Student: The target is a winged helix-turn-helix transcriptional regulator from Actinomadura sp. NAK00032. Its site mixes arginines and glutamates with small valines and exposed strand backbone. How does a binder cover the greasy patches while satisfying the polar groups?

Target sequence: MTRGSPGSGSVTSTRNRPSITRTRTLTTPPLPRPCREPLYRQVAAEIERRIDEGVYQPGRCLPSSAALSDEFGVSRRTAVEALGVLREKGVVRGVVGRGTFVVDPAERPRTG

Starting minibinder, 83 residues: SPWAERFIRWLRRYAREAERALRRGNDRAFLEAYEDGMITWSLYQEADEDDDDEPSTPRERRRLMRLIRRLLRLMAEFERRRQ

Co-folded model of the target and the binder:
Amino acid sequence: MTRGSPGSGSVTSTRNRPSITRTRTLTTPPLPRPCREPLYRQVAAEIERRIDEGVYQPGRCLPSSAALSDEFGVSRRTAVEALGVLREKGVVRGVVGRGTFVVDPAERPRTG
Amino acid sequence: SPWAERFIRWLRRYAREAERALRRGNDRAFLEAYEDGMITWSLYQEADEDDDDEPSTPRERRRLMRLIRRLLRLMAEFERRRQ
């Protein structure tokens, strides 16, 4: 039983190949089979799924980029990029001094 | 770097949206674009300093700072119009 503990992301892997990868061991949902989509988009999709399922409620602050980085076992840059994708889509919104919040679905801009 | 370029593109978009909203007098749209720009900058700074990844170049940081100054000028104008 190694330290497969919680997201000690320090366990591994951050090497001279930064951007990706750390791992499926850390957090939790099994990521789908290896995917050519960039990791930050995969993380964004999972956060969006959680929002749709009510894990993160409208009007509430998402976990910090550091907490998301730890939970998903990804770099801080990847977590921040994922939040940026969600903000670009109107799923979340930034509030200075407060963080990133889930937009109420009734208030989201229409897609397309 | 692709990472920095993504943030430059996002900030440029938010600055343009804020500027358009200011010209049209749409206060809510202005504040939303401004806030998205400023939180984007805050998250960029957090992550750019804490990773082992290739750091942003000084040129990239200057481009980002220019976009931030543009947003700040727009906010100052917004507040003047409210007076």

Tutor: All the structures and effects we discuss come from a model's assessment of the interface, not from measurement. The binder's first helix lies against the target helix bearing V80 and E81. Its second runs from the target strand around G94 to R76 and R77, where an acidic binder loop follows. Each round is compared with the reference, the best design so far.

Student: What happens with E35K, L43R and E54D together?

Tutor: They come out far behind in the prediction, with no reliable pose. In the reference, binder E35 hydrogen bonds to the backbone of target V96, L43 packs against target V80, and the backbone of loop residue E54 bonds to target R77. Reversing one charge and putting another on a hydrophobic patch could both hurt, but the swaps cannot be separated.

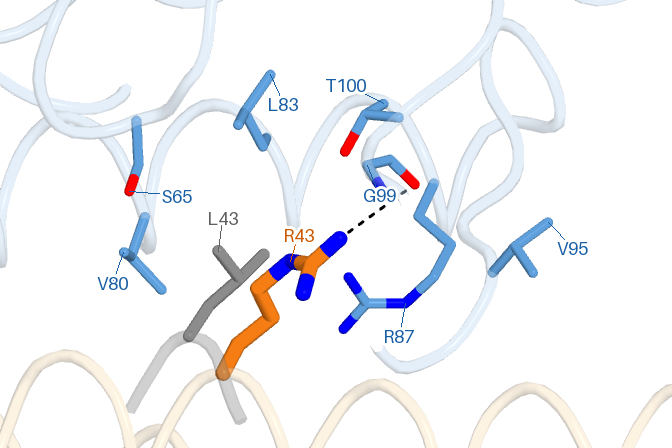
L43R near target V80, L83 and R87, with the old side chain gray, the new one orange and target residues blue. In every panel, a dashed line is a polar contact in that particular model; some don't hold up in repeat predictions, and the text doesn't count them.

Student: And R6F, M38I and D48M?

Tutor: This variant also falls far behind, and the model cannot place it confidently. Binder R6, in the first helix, lies against target Y40, hydrogen bonds to it and forms a salt bridge with E81. In the second helix, D48 pairs with target R77 and M38 grazes V96. Hydrophobic replacements cannot make those salt bridges, which may explain the loss.

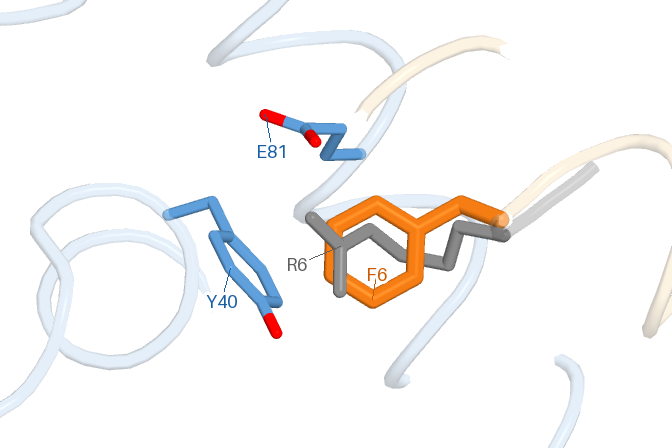
R6F by target Y40 and E81, with the variant overlaid on the earlier pose.

Student: What about R6E, E35Y and D36A?

Tutor: The prediction puts them far behind, without a settled pose. Binder D36, in the second helix, normally rests on target R87 and hydrogen bonds to the backbone of G94, a bond alanine's side chain cannot make. Position 6 also turns acidic beside target E81, and position 35 loses its carboxylate, so blame is unclear.

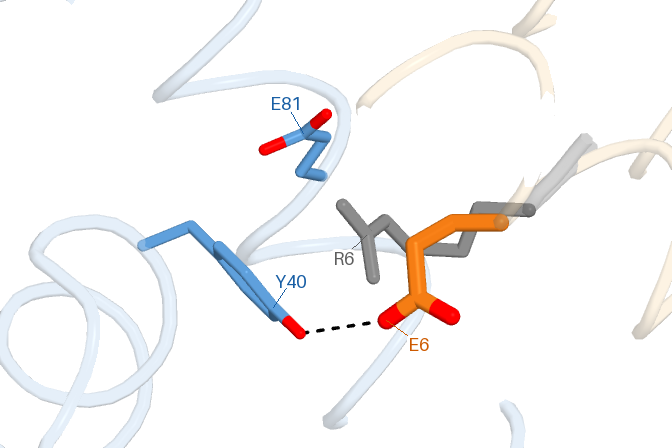
R6E beside target Y40 and E81.

Student: How does A47R do alone?

Tutor: It lands far behind. Binder A47, late in the second helix, nestles against target R76, R77 and V80, whereas the arginine variant has no dependable placement. A long, positive side chain probably suits neither the space nor the neighboring charges.

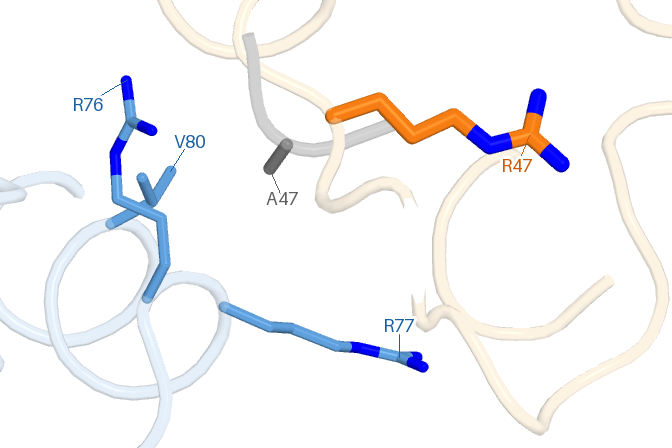
A47R among target R76, R77 and V80.

Student: And L43I?

Tutor: Far behind in the prediction. Leucine's contact with target V80 gives way to an uncertain pose. Isoleucine is just as greasy but branches next to the backbone, so I infer that shape matters here as well as hydrophobicity.

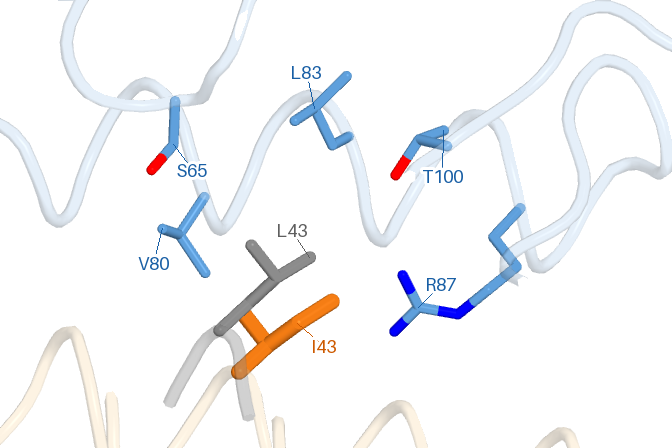
L43I near target V80, L83 and R87.

Student: What does E35T do?

Tutor: It comes out behind. The hydrogen bond to target V96's backbone disappears, and threonine only brushes G94, V95 and V96. Binder I39 also loses contact with target R87. Threonine is probably too short to reach the backbone as glutamate does.

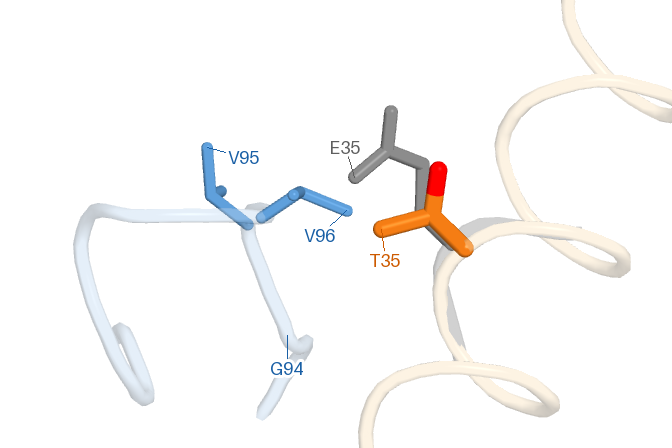
E35T beside target G94, V95 and V96.

Student: What about R6D?

Tutor: That leaves the design far behind, with no trustworthy pose. Aspartate cannot reproduce arginine's reach to target Y40, and it puts negative charge near E81. This single swap suggests that losing R6 could also have contributed in the earlier combinations.

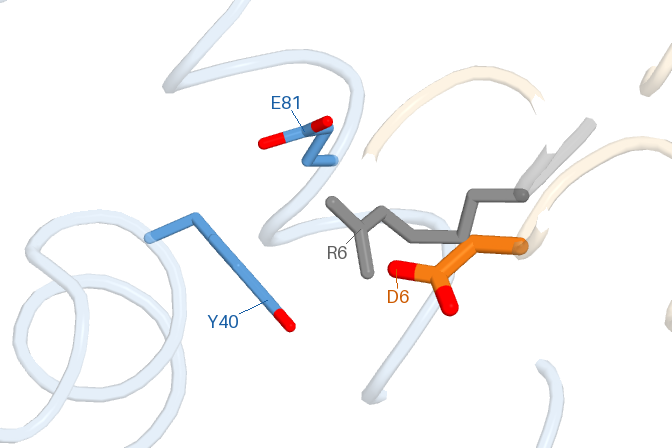
R6D near target Y40 and E81.

Student: And D36L?

Tutor: The model ranks it far behind and finds no convincing placement. Leucine's side chain cannot hydrogen bond to target G94, and it offers no negative charge to R87. This spot seems to need a polar group.

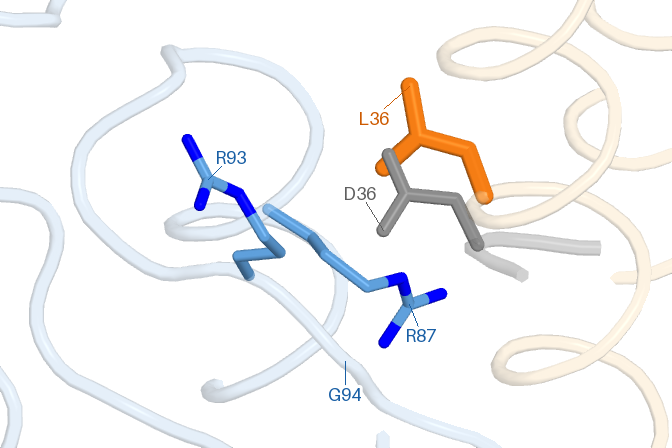
D36L by target R87, R93 and G94.

Student: How do W3Q, W10N and T40Q fare?

Tutor: Together they finish far behind, their pose unresolved. In the first helix, binder W3 covers target R77 and E81, while W10 covers E81, G84 and V85 and hydrogen bonds to E88. Binder T40, in the second, bonds to target R87. Glycine leaves room for a broad ring, so losing the tryptophans plausibly costs packing, though T40Q may contribute.

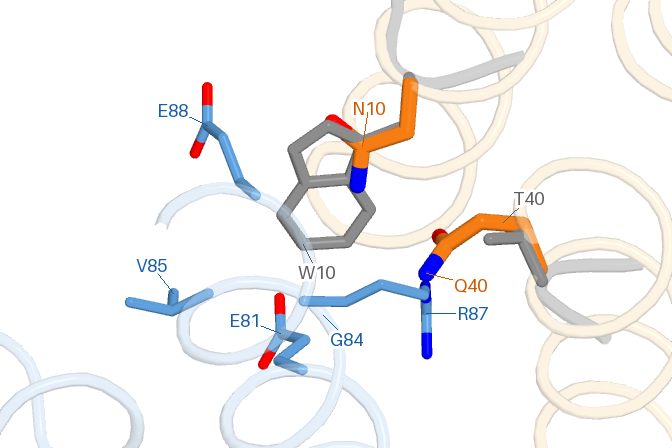
W10N and T40Q near target G84, V85, R87 and E88, with the variant overlaid on the earlier pose.

Student: What happens with I39V?

Tutor: It comes out ahead in the prediction and becomes the reference. In the middle of the second helix, isoleucine touches target R87 and G94; valine instead lies along G94, V95 and V96. Binder W3 also gains contact with target V80. Removing one carbon may let the binder settle more snugly against the strand.

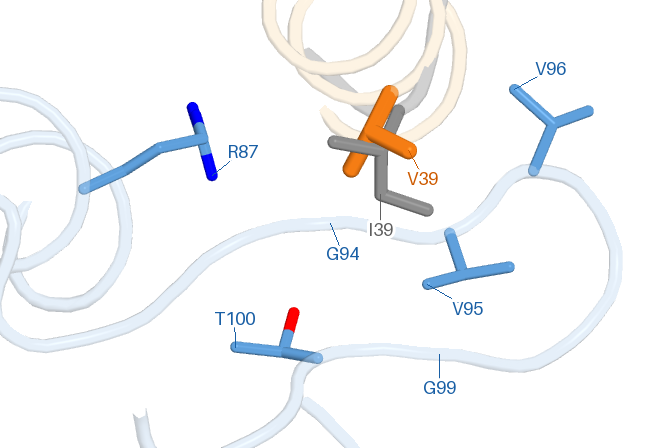
I39V beside target R87, G94, V95 and V96.

Student: And P55N?

Tutor: The result is about level, so proline stays. This loop position goes from skimming target R77 to hydrogen bonding with it. An exposed bond competes with water, which may be why it brings no clear gain.

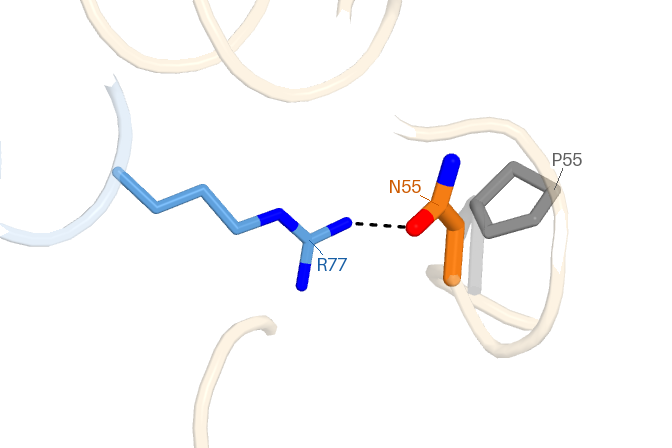
P55N next to target R77.

Student: What about E32V?

Tutor: That swap moves ahead and is carried forward. Binder E32, early in the second helix, touches target R93 in the starting design but has no steady contact in the current reference. Valine meets R93 only lightly, so the contacts hardly explain the improvement.

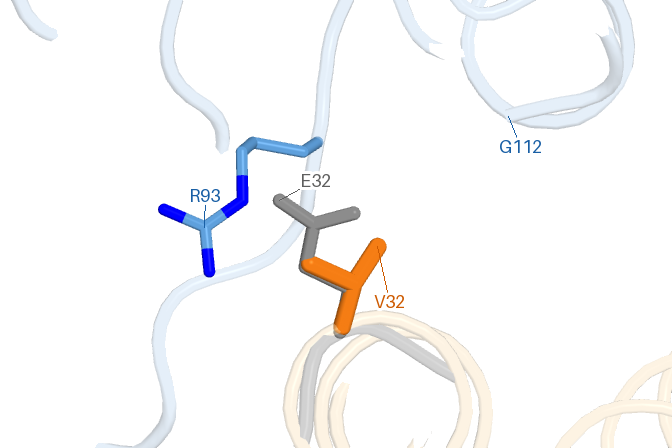
E32V near target R93 and G112, with the old binder overlaid on the new pose.

Student: How does D53E do?

Tutor: The prediction is essentially unchanged, and the swap is not kept. Either acid at this loop position lies against target R77, so the extra length appears to matter little.

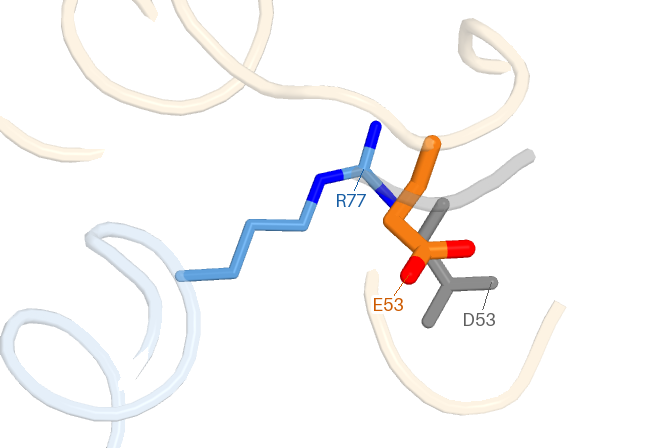
D53E beside target R77.

Student: And L31I, D36N and D53E together?

Tutor: They come out ahead, and all three enter the reference. Binder N36 keeps aspartate's contact with target R87 and its bond to G94's backbone, while adding contact with R93. I31 just reaches R93, where leucine has no steady contact, and E53 stays against R77. Binder E35 also regains its bond to target V96, which had lapsed along the way.

Asparagine retains aspartate's size and can hydrogen bond, unlike leucine, so position 36 seems to need polarity more than charge. D53E alone is neutral, which points toward the other two swaps, but neither is isolated.

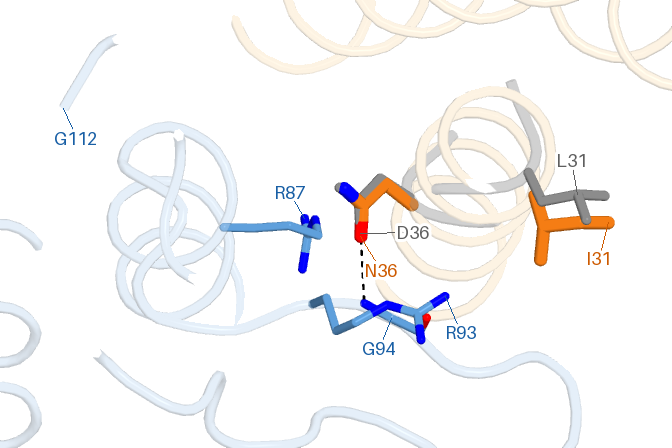
D36N and L31I near target R87, R93 and G94.

Student: What about D50E, E53D and E54R?

Tutor: They come out about even, and the reference stands. Binder position 50 goes from a faint touch to a salt bridge with target R76, and binder E46 gains one there too. Position 53 loses steady contact with target R77, while 54 keeps its bond to R77, which runs through the binder's backbone. Gains and losses may cancel in this loop.

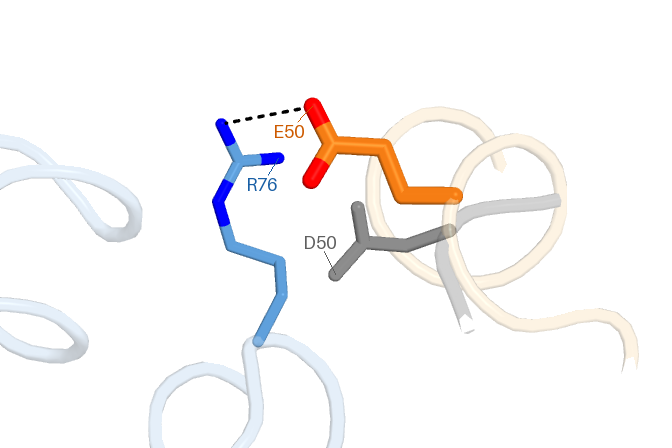
D50E next to target R76.

Student: And R13N?

Tutor: It is neither clearly ahead nor behind, so arginine remains. The first helix loses its salt bridge to target E88, while binder Y14 gains contact with target R87. Either that compensates or the bridge contributes little.

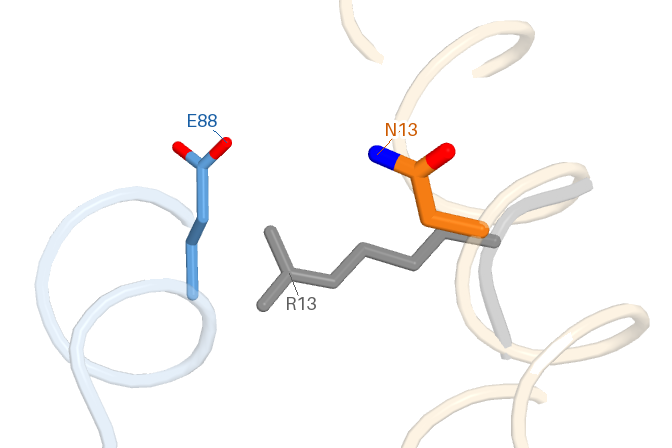
R13N near target E88.

Student: Which design is best overall?

Tutor: The one carrying L31I, E32V, D36N, I39V and D53E. It comes out far ahead of the start, with a confidently predicted interface, though real binding is unknown.

Final sequence: SPWAERFIRWLRRYAREAERALRRGNDRAFIVAYENGMVTWSLYQEADEDDDEEPSTPRERRRLMRLIRRLLRLMAEFERRRQ

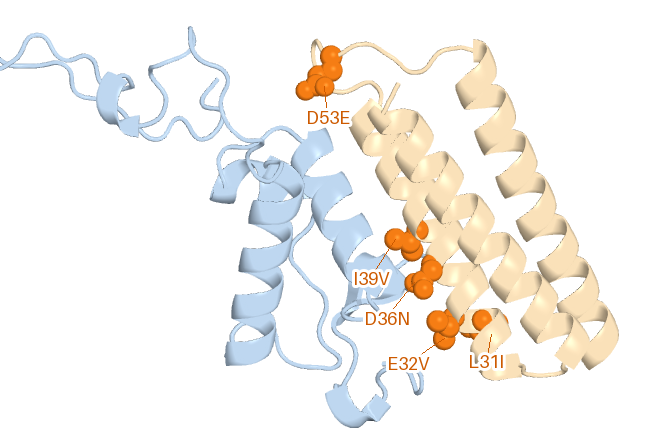
The whole final complex, with the target pale blue, the binder pale orange and side chains that differ from the start as orange spheres.

Student: So what does this target want from a binder?

Tutor: Along the target helices, the predictions favor binder R6 reaching Y40 and E81, leucine at 43 against V80, and a small residue at 47 beneath R76 and R77. Binder W3, F7 and W10 supply aromatic cover and T40 bonds to target R87, though none is tested alone.

Along the target strand, they favor glutamate at binder position 35 for V96's backbone, a compact polar residue at 36 for G94's backbone, and valine at 39. Valine at 32 helps for unclear reasons. The binder's acidic loop complements target R76 and R77 and, like position 13, tolerates some change.

The predictions argue against an acid at 6, shortening 35 to threonine, a hydrophobic residue at 36, branching next to the backbone at 43, and a bulky positive residue at 47. Close fit and backbone hydrogen bonds appear to count for more than extra polar contacts at the rim.